# Shaping an antibody interface against RimM

A proline, its side chain looped back onto its own backbone, sits at the end of a strand in RimM, a ribosome maturation factor from Actinomycetes. Around it lies the site addressed here by an antibody Fv.

Target sequence: MFIVDTADLPTIDDPDEFYDHELEGMRVITVDGTAVGVVREVLHTAAGELLSVKADPDGREVLVPFVSAIVTSVSRETSTVCIDPPDGLLNLDQV

Starting design: VH: EVQLVESGGGLVQPGGSLRLSCAASGFTFSDHTMSWVRQAPGKGLEWVANINEDGSEKYYLDSLKGRFTISRDNAKNSLYLQMNSLRAEDTAVYYCARALFPGIYAFDPWGQGTLVTVSS VL: DIQMTQSPSSLSASVGDRVTITCRASQGIRAVLAWYQQKPGKAPKLLLYAASNLQSGVPSRFSGSGSGTDFTLTISSLQPEDFATYYCQQDYSNPLTFGQGTKVEIK

A model of the two together, with the target as the first chain:
């Protein structure tokens, strides 16, 4: 799954490619159904693209790499990103 | 269990070459971005180069481009650093390090390091 | 390039003290920052990633906070084994850069 620049907005032909603004506002859930939060922003870092997720319920920033090893599906229809993160990546139980 | 072991350091004259190796074990080597980081004696850490999982993308500290080449052999679970045209300022302990997660360059573990001394 | 500046360069503290080390980025890096501990003659050890996420096996007395440009590493109750140099590292932008280090000495 890939994120492309939004400077000019032609229709993206590849269903696995997304503009940043398409991902912003999507809900993030884990494969076991746990709610994580809402995508606030896409960060373009040295290691690739990260989803900056505003976590439920505390509002902290959770960084989710936008790579196929972690992101299992993205649904435009339901505005949902489903993830299967490796242990320790998200630390959802830390305050 | 997860281990990285560097080798190939030593004493070399300015203008010389060395090839460092890093043997990996205890994890699926081909799933991880790998890195070289160096530390001059008594100094801090300096990033040298990264190579992605299949070796198709390589990134270097700008001052080292053209002199240093990172490579990997996933069949041998090995990471390499070819260092050419060595200078005194390249004297350092060289560490190999594993990126812990895809998409985040936080490194764990690191090898024990191998010392490269560039001196006349 | 993003410069990482740590403060203080060194400190001395007693067992049981709360220790705070700061790291400042020359531009915003969000939370894309790691902390390492390095003991003399040893390789660095990852403590925290993404500014505040504690690495597995790291004692809970270590914590991290911050986003943007200003970050802190806190040791809530200093132990004798915490004698080391601590480095922050950003991976927001190439080249990856480290802070210059903070040496913690225990009396």
């Amino acid at each position: 799954m890939f994120i492309v620049d939004t400077a000019d907005l032609p229709t993206i032909d590849d269903p696995d490619e997304f503009y940043d603004h398409e991902l912003e506002g999507m809900r993030v859930i884990t494969v076991d159904g746990t709610a994580v939060g809402v995508v606030r922003e896409v960060l373009h870092t040295a290691a690739g693209e990260l989803l900056s997720v505003k976590a439920d319920p505390d509002g902290r920033e959770v960084l989710v790499p936008f790579v196929s090893a972690i992101v299992t599906s993205v649904s435009r229809e339901t505005s949902t990103v489903c993830i299967d993160p490796p242990d320790g990546l998200l630390n959802l139980d830390q305050v | 269990e997860v281990q990285l072991v560097e080798s190939g350091g030593g004493l070399v004259q300015p203008g010389g070459s060395l090839r460092l190796s890093c043997a990996a074990s205890g994890f699926t080597f081909s799933d991880h971005t790998m890195s070289w980081v160096r530390q001059a004696p008594g100094k801090g850490l300096e990033w040298v180069a990264n190579i992605n999982e299949d070796g198709s993308e390589k990134y270097y500290l700008d001052s080292l481009k053209g002199r240093f080449t990172i490579s990997r052999d996933n069949a041998k679970n090995s990471l390499y650093l070819q260092m050419n045209s060595l200078r005194a300022e390249d004297t350092a302990v060289y560490y190999c390090a594993r990126a812990l997660f895809p998409g985040i360059y936080a490194f764990d573990p690191w090898g024990q390091g191998t010392l490269v001394t560039v001196s006349s | 390039d993003i410069q990482m500046t740590q403060s203080p360069s060194s400190l001395s503290a007693s067992v049981g003290d709360r220790v705070t080390i700061t790291c400042r980025a020359s531009q915003g890096i969000r939370a894309v920052l790691a902390w390492y501990q390095q003991k003399p003659g040893k390789a660095p050890k990852l403590l925290l990633y993404a500014a505040s996420n504690l690495q597995s096996g790291v004692p809970s007395r270590f914590s991290g906070s911050g986003s943007g440009t200003d970050f802190t590493l806190t040791i809530s109750s200093l132990q004798p084994e915490d004698f080391a140099t601590y480095y922050c590292q950003q991976d927001y932008s190439n080249p990856l850069t480290f802070g210059q280090g903070t040496k913690v000495e225990i009396k």

Every structure and outcome below is a prediction, with no measured affinities behind it. Numbering runs sequentially along each chain, not by an antibody scheme. Antibody residues are marked heavy or light; the rest, like that proline, Pro65, belong to the target. The starting design is the first running best.

## Heavy Y105R, light V32M

Heavy Tyr105, in CDR-H3, packs against Ala46 and Ala47. Light Val32, in CDR-L1, grazes Leu43, Thr45, Leu50 and Leu63. Can longer side chains serve here?

Result: Predicted affinity decreases sharply, and no reliable complex emerges. Arginine may suit the nonpolar alanines poorly, or methionine may crowd the leucines.

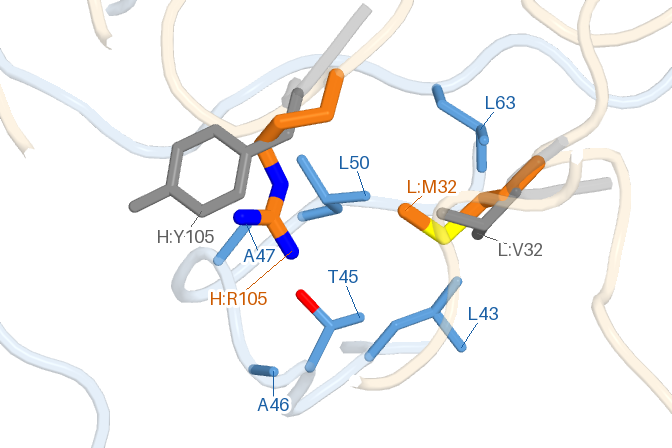
Light V32M and heavy Y105R near target Leu43, Ala46 and Ala47, with old side chains gray, new ones orange and target residues blue. These views use one predicted model apiece and draw its polar contacts as dashes; a bond that most other predictions lack is treated as absent in the text.

## Light R30G/S52D

Light Arg30, in CDR-L1, forms salt bridges with Glu41 and Glu61, packs on Leu43 and hydrogen-bonds to the target's Ser52. Light Ser52, in CDR-L2, has no stable partner. What does exchanging these charges do?

Result: The pair is predicted to be neutral and is not kept. Glycine loses the arginine's contacts, while aspartate gains a salt bridge with Arg60 and a backbone hydrogen bond to Gln94. Gains may offset losses.

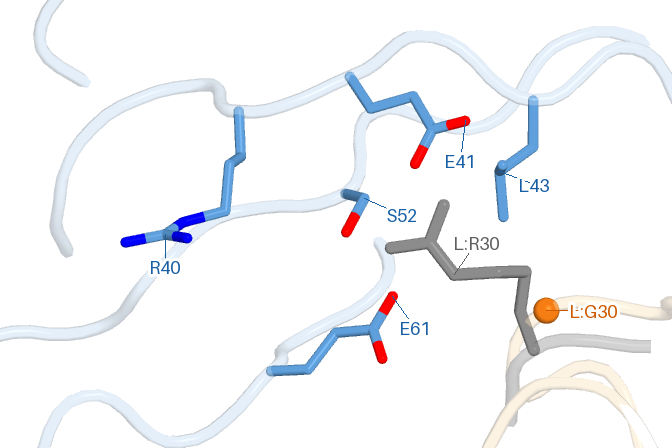
Light R30G beside target Glu41, Leu43 and Glu61.

## Light V32A/S52L

Light Val32 skims Thr45 and the nearby leucines, and light Ser52 is unengaged. What if one shrinks and the other grows?

Result: The variant is predicted to impair binding, and its placement is uncertain. Alanine might leave a gap, or leucine might fit badly where aspartate found polar partners.

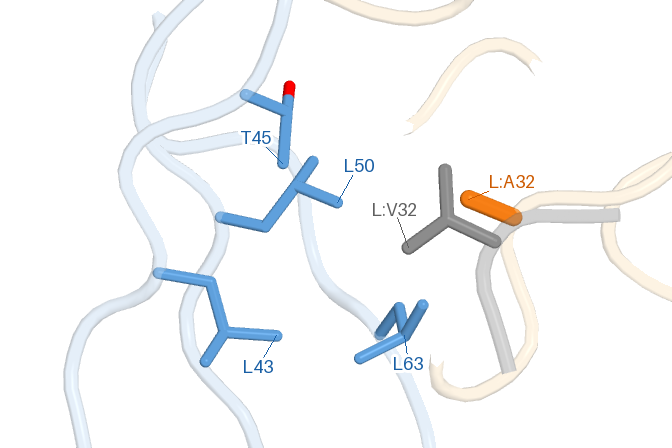
Light V32A near target Leu43, Thr45, Leu50 and Leu63.

## Heavy G103T, light R30G

Heavy Gly103, in CDR-H3, brushes Ala47, Leu50 and Pro65, while light Arg30 holds its salt bridges. Can added bulk replace charge pairing?

Result: Predicted affinity is about unchanged, so the start remains the running best. Threonine packs on Ala47 and Gly48, and heavy Ile104 reaches Leu50 and Leu63, though other packing slips. A second neutral outcome without light Arg30 suggests its salt bridges are replaceable.

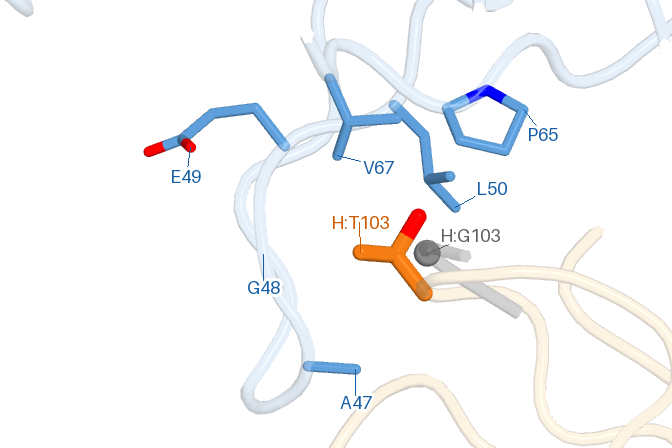
Heavy G103T near target Ala47, Gly48, Leu50 and Pro65.

## Light A31H/S93D

Light Ala31, in CDR-L1, just reaches Glu61 and Leu63; light Ser93, in CDR-L3, just reaches Ala46. How do larger polar residues fare?

Result: The modelled interface deteriorates. Histidine hydrogen-bonds to Glu61, but aspartate adds nothing, and packing is lost between heavy Tyr105 and Ala46 and between light Tyr49 and Leu89. The new bond may not repay those losses.

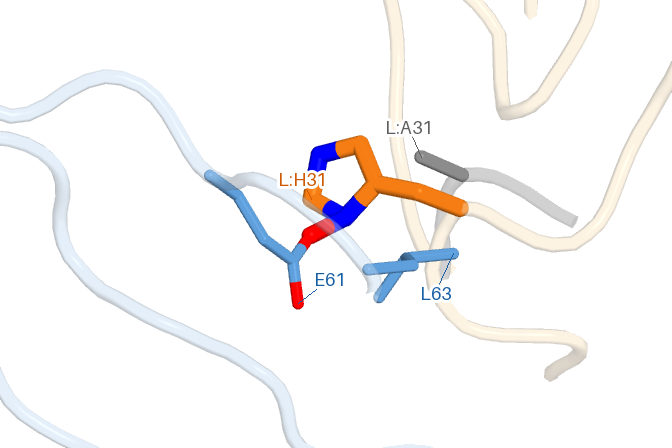
Light A31H beside target Glu61 and Leu63.

## Heavy G103S/Y105S

Heavy Gly103 lies lightly against the target, and heavy Tyr105 covers Ala46 and Ala47. Will serine do at both?

Result: The predicted effect is negligible, and neither mutation is retained. Heavy Ser103 packs on Gly48, Leu50 and Pro65, perhaps compensating for heavy Ser105, which only grazes Ala47. The ring is dispensable in this pairing.

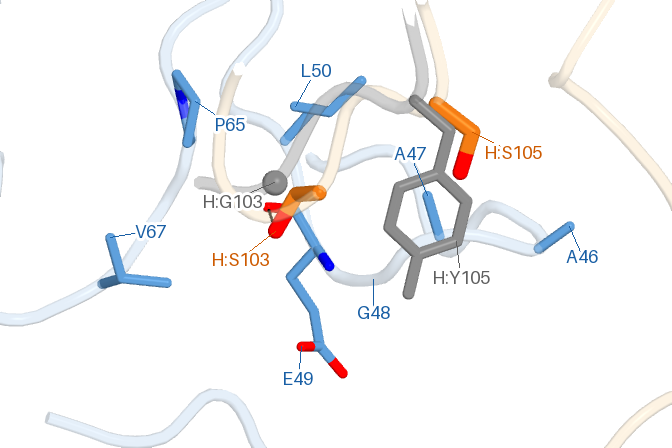
Heavy G103S/Y105S near target Ala46, Ala47, Leu50 and Pro65.

## Light D91T/L96A

In CDR-L3, light Asp91 skirts Thr45, Ala46 and Ala47, and light Leu96 brushes Ala46. Do such marginal positions matter?

Result: The pair is predicted to be deleterious, with no dependable binding geometry. The old contacts are too faint to explain this; either residue might support the antibody's own loops.

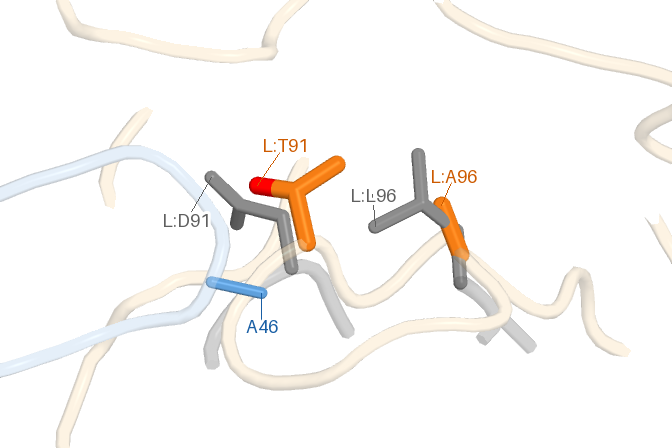
Light D91T/L96A near target Ala46.

## Light A31I/Y92F

Light Ala31 hardly meets Glu61 and Leu63. Light Tyr92, in CDR-L3, packs on Thr45 and makes a backbone-to-backbone hydrogen bond with Ala46. What comes of making both more hydrophobic?

Result: Predicted affinity increases, and this becomes the running best. Isoleucine packs on Glu61 and Leu63, while phenylalanine keeps the tyrosine's contacts without the hydroxyl. Better nonpolar packing is a plausible reason, though neither mutation is tested alone.

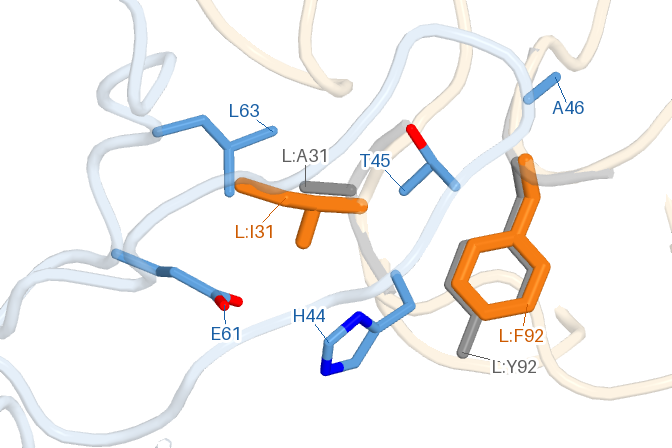
Light A31I/Y92F near target Thr45, Ala46, Glu61 and Leu63.

## Light N53G/D91Y

Light Asn53, in CDR-L2, now makes only glancing contact with Arg60, Leu90, Asn91 and Gln94. Light Asp91 still skirts Thr45 through Ala47. What follows from removing one side chain and enlarging the other?

Result: The variant is predicted to be neutral and is set aside. Neither replacement engages the target firmly, which may be why little changes. The aspartate's charge appears unnecessary here.

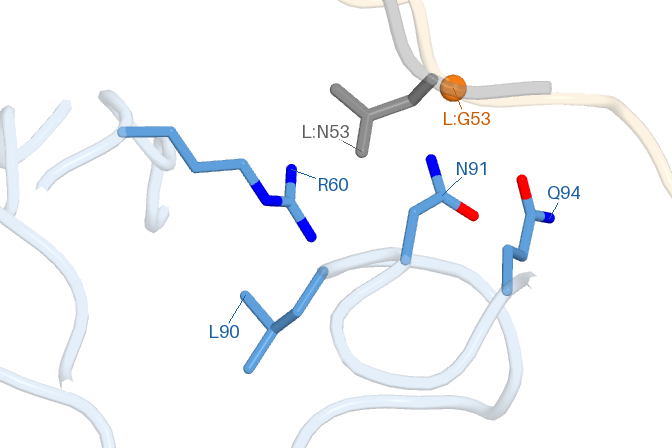
Light N53G near target Arg60, Leu90, Asn91 and Gln94.

## Light N53T/N94L

Light Asn53 hovers near Arg60, and light Asn94, in CDR-L3, grazes Ala46. How do threonine and leucine compare with these amides?

Result: The modelled interface improves, and both mutations join the running best. Threonine hydrogen-bonds to Arg60, leucine packs on Ala46, and light Ser52 gains a backbone hydrogen bond to Gln94. Each replacement seems matched to its partner, polar to polar and nonpolar to nonpolar.

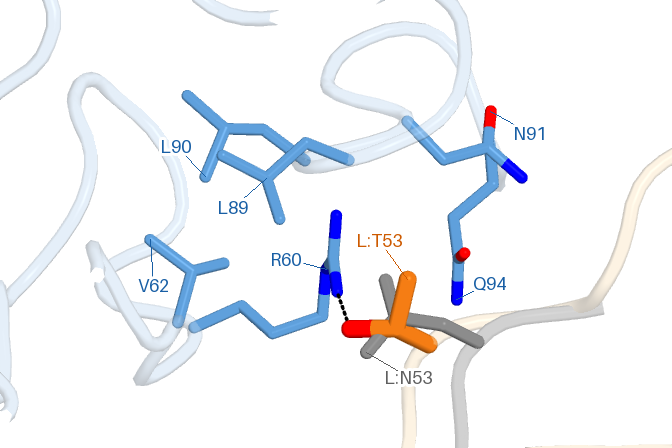
Light N53T near target Arg60, Asn91 and Gln94.

## Heavy I104S, light T53H

Heavy Ile104, in CDR-H3, rests on Pro65, and light Thr53 bonds to Arg60. Can serine and histidine take over?

Result: The predicted effect is strongly negative, leaving no trustworthy arrangement of the complex. Serine offers little nonpolar surface to the proline ring, and histidine may be too bulky beside Arg60. Either could be responsible.

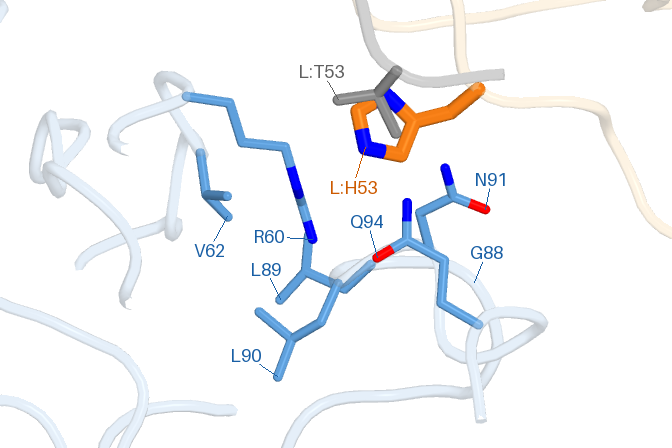
Light T53H near target Arg60, Leu89 and Asn91.

## Heavy Y105P, light D91S

Heavy Tyr105 lies on Ala46 and Ala47, with light Asp91 at the fringe of Thr45 and Ala46. What happens with proline and serine?

Result: Predicted affinity falls steeply, and the model cannot place the antibody with assurance. Since serine was tolerated at heavy 105, proline's backbone constraint is a likelier problem than the missing aromatic ring. Light D91S may also contribute.

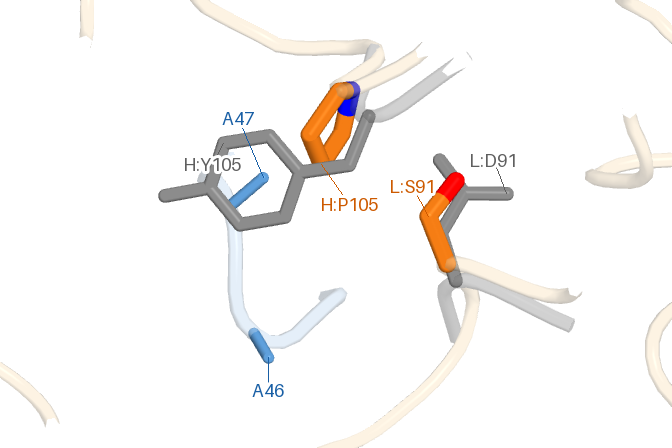
Heavy Y105P and light D91S near target Ala46 and Ala47.

## Heavy I104M, light R30H

Heavy Ile104 packs on Pro65. Light Arg30 now touches Leu43 and forms a salt bridge with Glu41. How do methionine and histidine perform?

Result: The pair is predicted to improve binding and becomes the running best. Methionine stays on Pro65; histidine keeps Leu43 but gives up the salt bridge. No new contact explains the gain, although flexible methionine may fit the proline more comfortably.

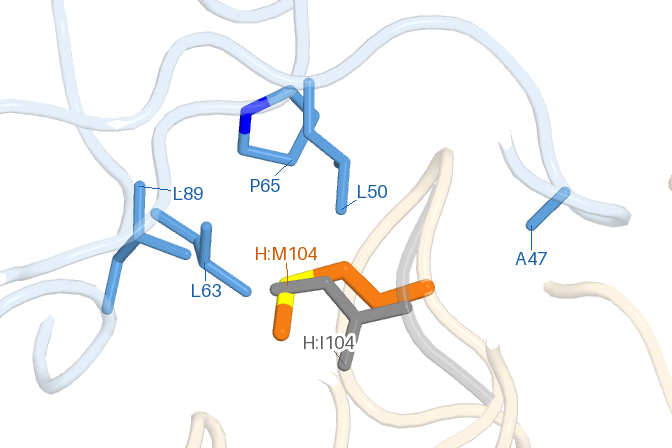
Heavy I104M near target Leu50, Leu63 and Pro65.

## Light I31K/S93F

Light Ile31 packs along Glu61, Val62 and Leu63, and light Ser93 brushes Ala46. Does a lysine suit the neighboring glutamate?

Result: The predicted effect is negative. Lysine touches only Glu61, without a salt bridge, and phenylalanine gains nothing. Light Tyr49 loses Leu89, and light Thr53 loses Arg60. Light 31 seems to prefer nonpolar bulk, but both polar replacements came with mutations at light 93.

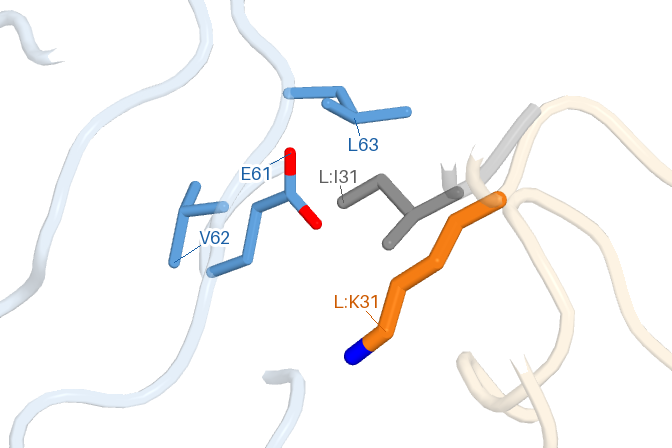
Light I31K beside target Glu61, Val62 and Leu63.

## Heavy F101P/Y105K

In CDR-H3, heavy Phe101 covers Pro86, Gly88 and Leu89, while heavy Tyr105 covers Ala46 and Ala47. Can proline and lysine stand in for these aromatics?

Result: The modelled interface deteriorates badly, and no credible docking remains. Proline removes a broad hydrophobic face and may reshape the loop, while lysine, like arginine earlier, probably suits the alanines poorly.

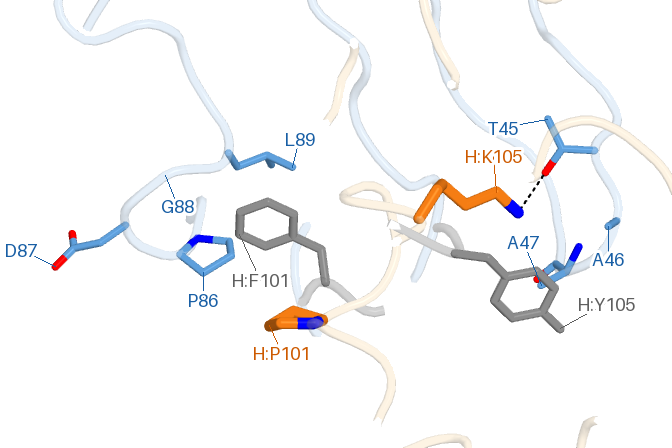
Heavy F101P/Y105K near target Ala46, Ala47, Pro86 and Leu89.

## What the predictions favor

The best design overall carries heavy I104M and light R30H/A31I/N53T/Y92F/N94L. It is predicted to bind far better than the start, with a confidently modelled interface.

Final design: VH: EVQLVESGGGLVQPGGSLRLSCAASGFTFSDHTMSWVRQAPGKGLEWVANINEDGSEKYYLDSLKGRFTISRDNAKNSLYLQMNSLRAEDTAVYYCARALFPGMYAFDPWGQGTLVTVSS VL: DIQMTQSPSSLSASVGDRVTITCRASQGIHIVLAWYQQKPGKAPKLLLYAASTLQSGVPSRFSGSGSGTDFTLTISSLQPEDFATYYCQQDFSLPLTFGQGTKVEIK

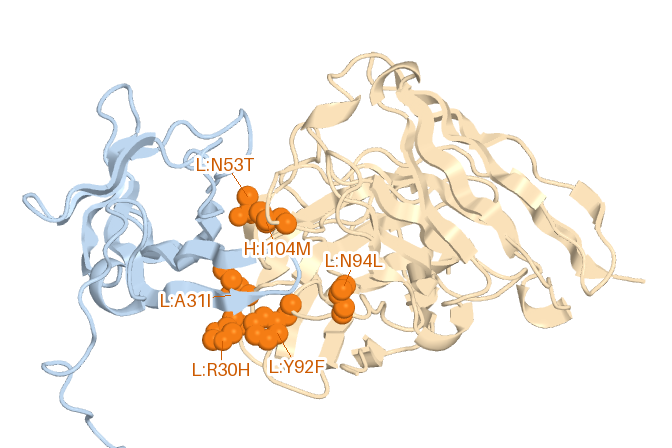
The whole final complex, with the target pale blue, the binder pale orange and side chains that differ from the start as orange spheres.

The predictions favor mostly nonpolar coverage of this site. CDR-H3 supplies aromatic heavy Phe101 against Pro86 and Leu89, heavy Pro102 against Val67 and Ile70, and a sizeable hydrophobic residue at heavy 104 against Pro65. Light Ile31 covers Glu61 through Leu63. Around Thr45, Ala46 and Ala47 sit light Val32, light Phe92, light Leu94 and heavy Tyr105.

The favored polar contacts are hydrogen bonds: from a compact light Thr53 to Arg60, from light Tyr49 to the backbone of Gly88 and Leu89, and between the backbones of light Phe92 and Ala46. Salt bridges to Glu41 and Glu61 appear optional.

Because mutations came in pairs, the cautions are tentative. The predictions argue against positive charge at heavy 105, proline at heavy 101 or 105, serine at heavy 104, histidine at light 53, polar bulk at light 31, and resizing light Val32.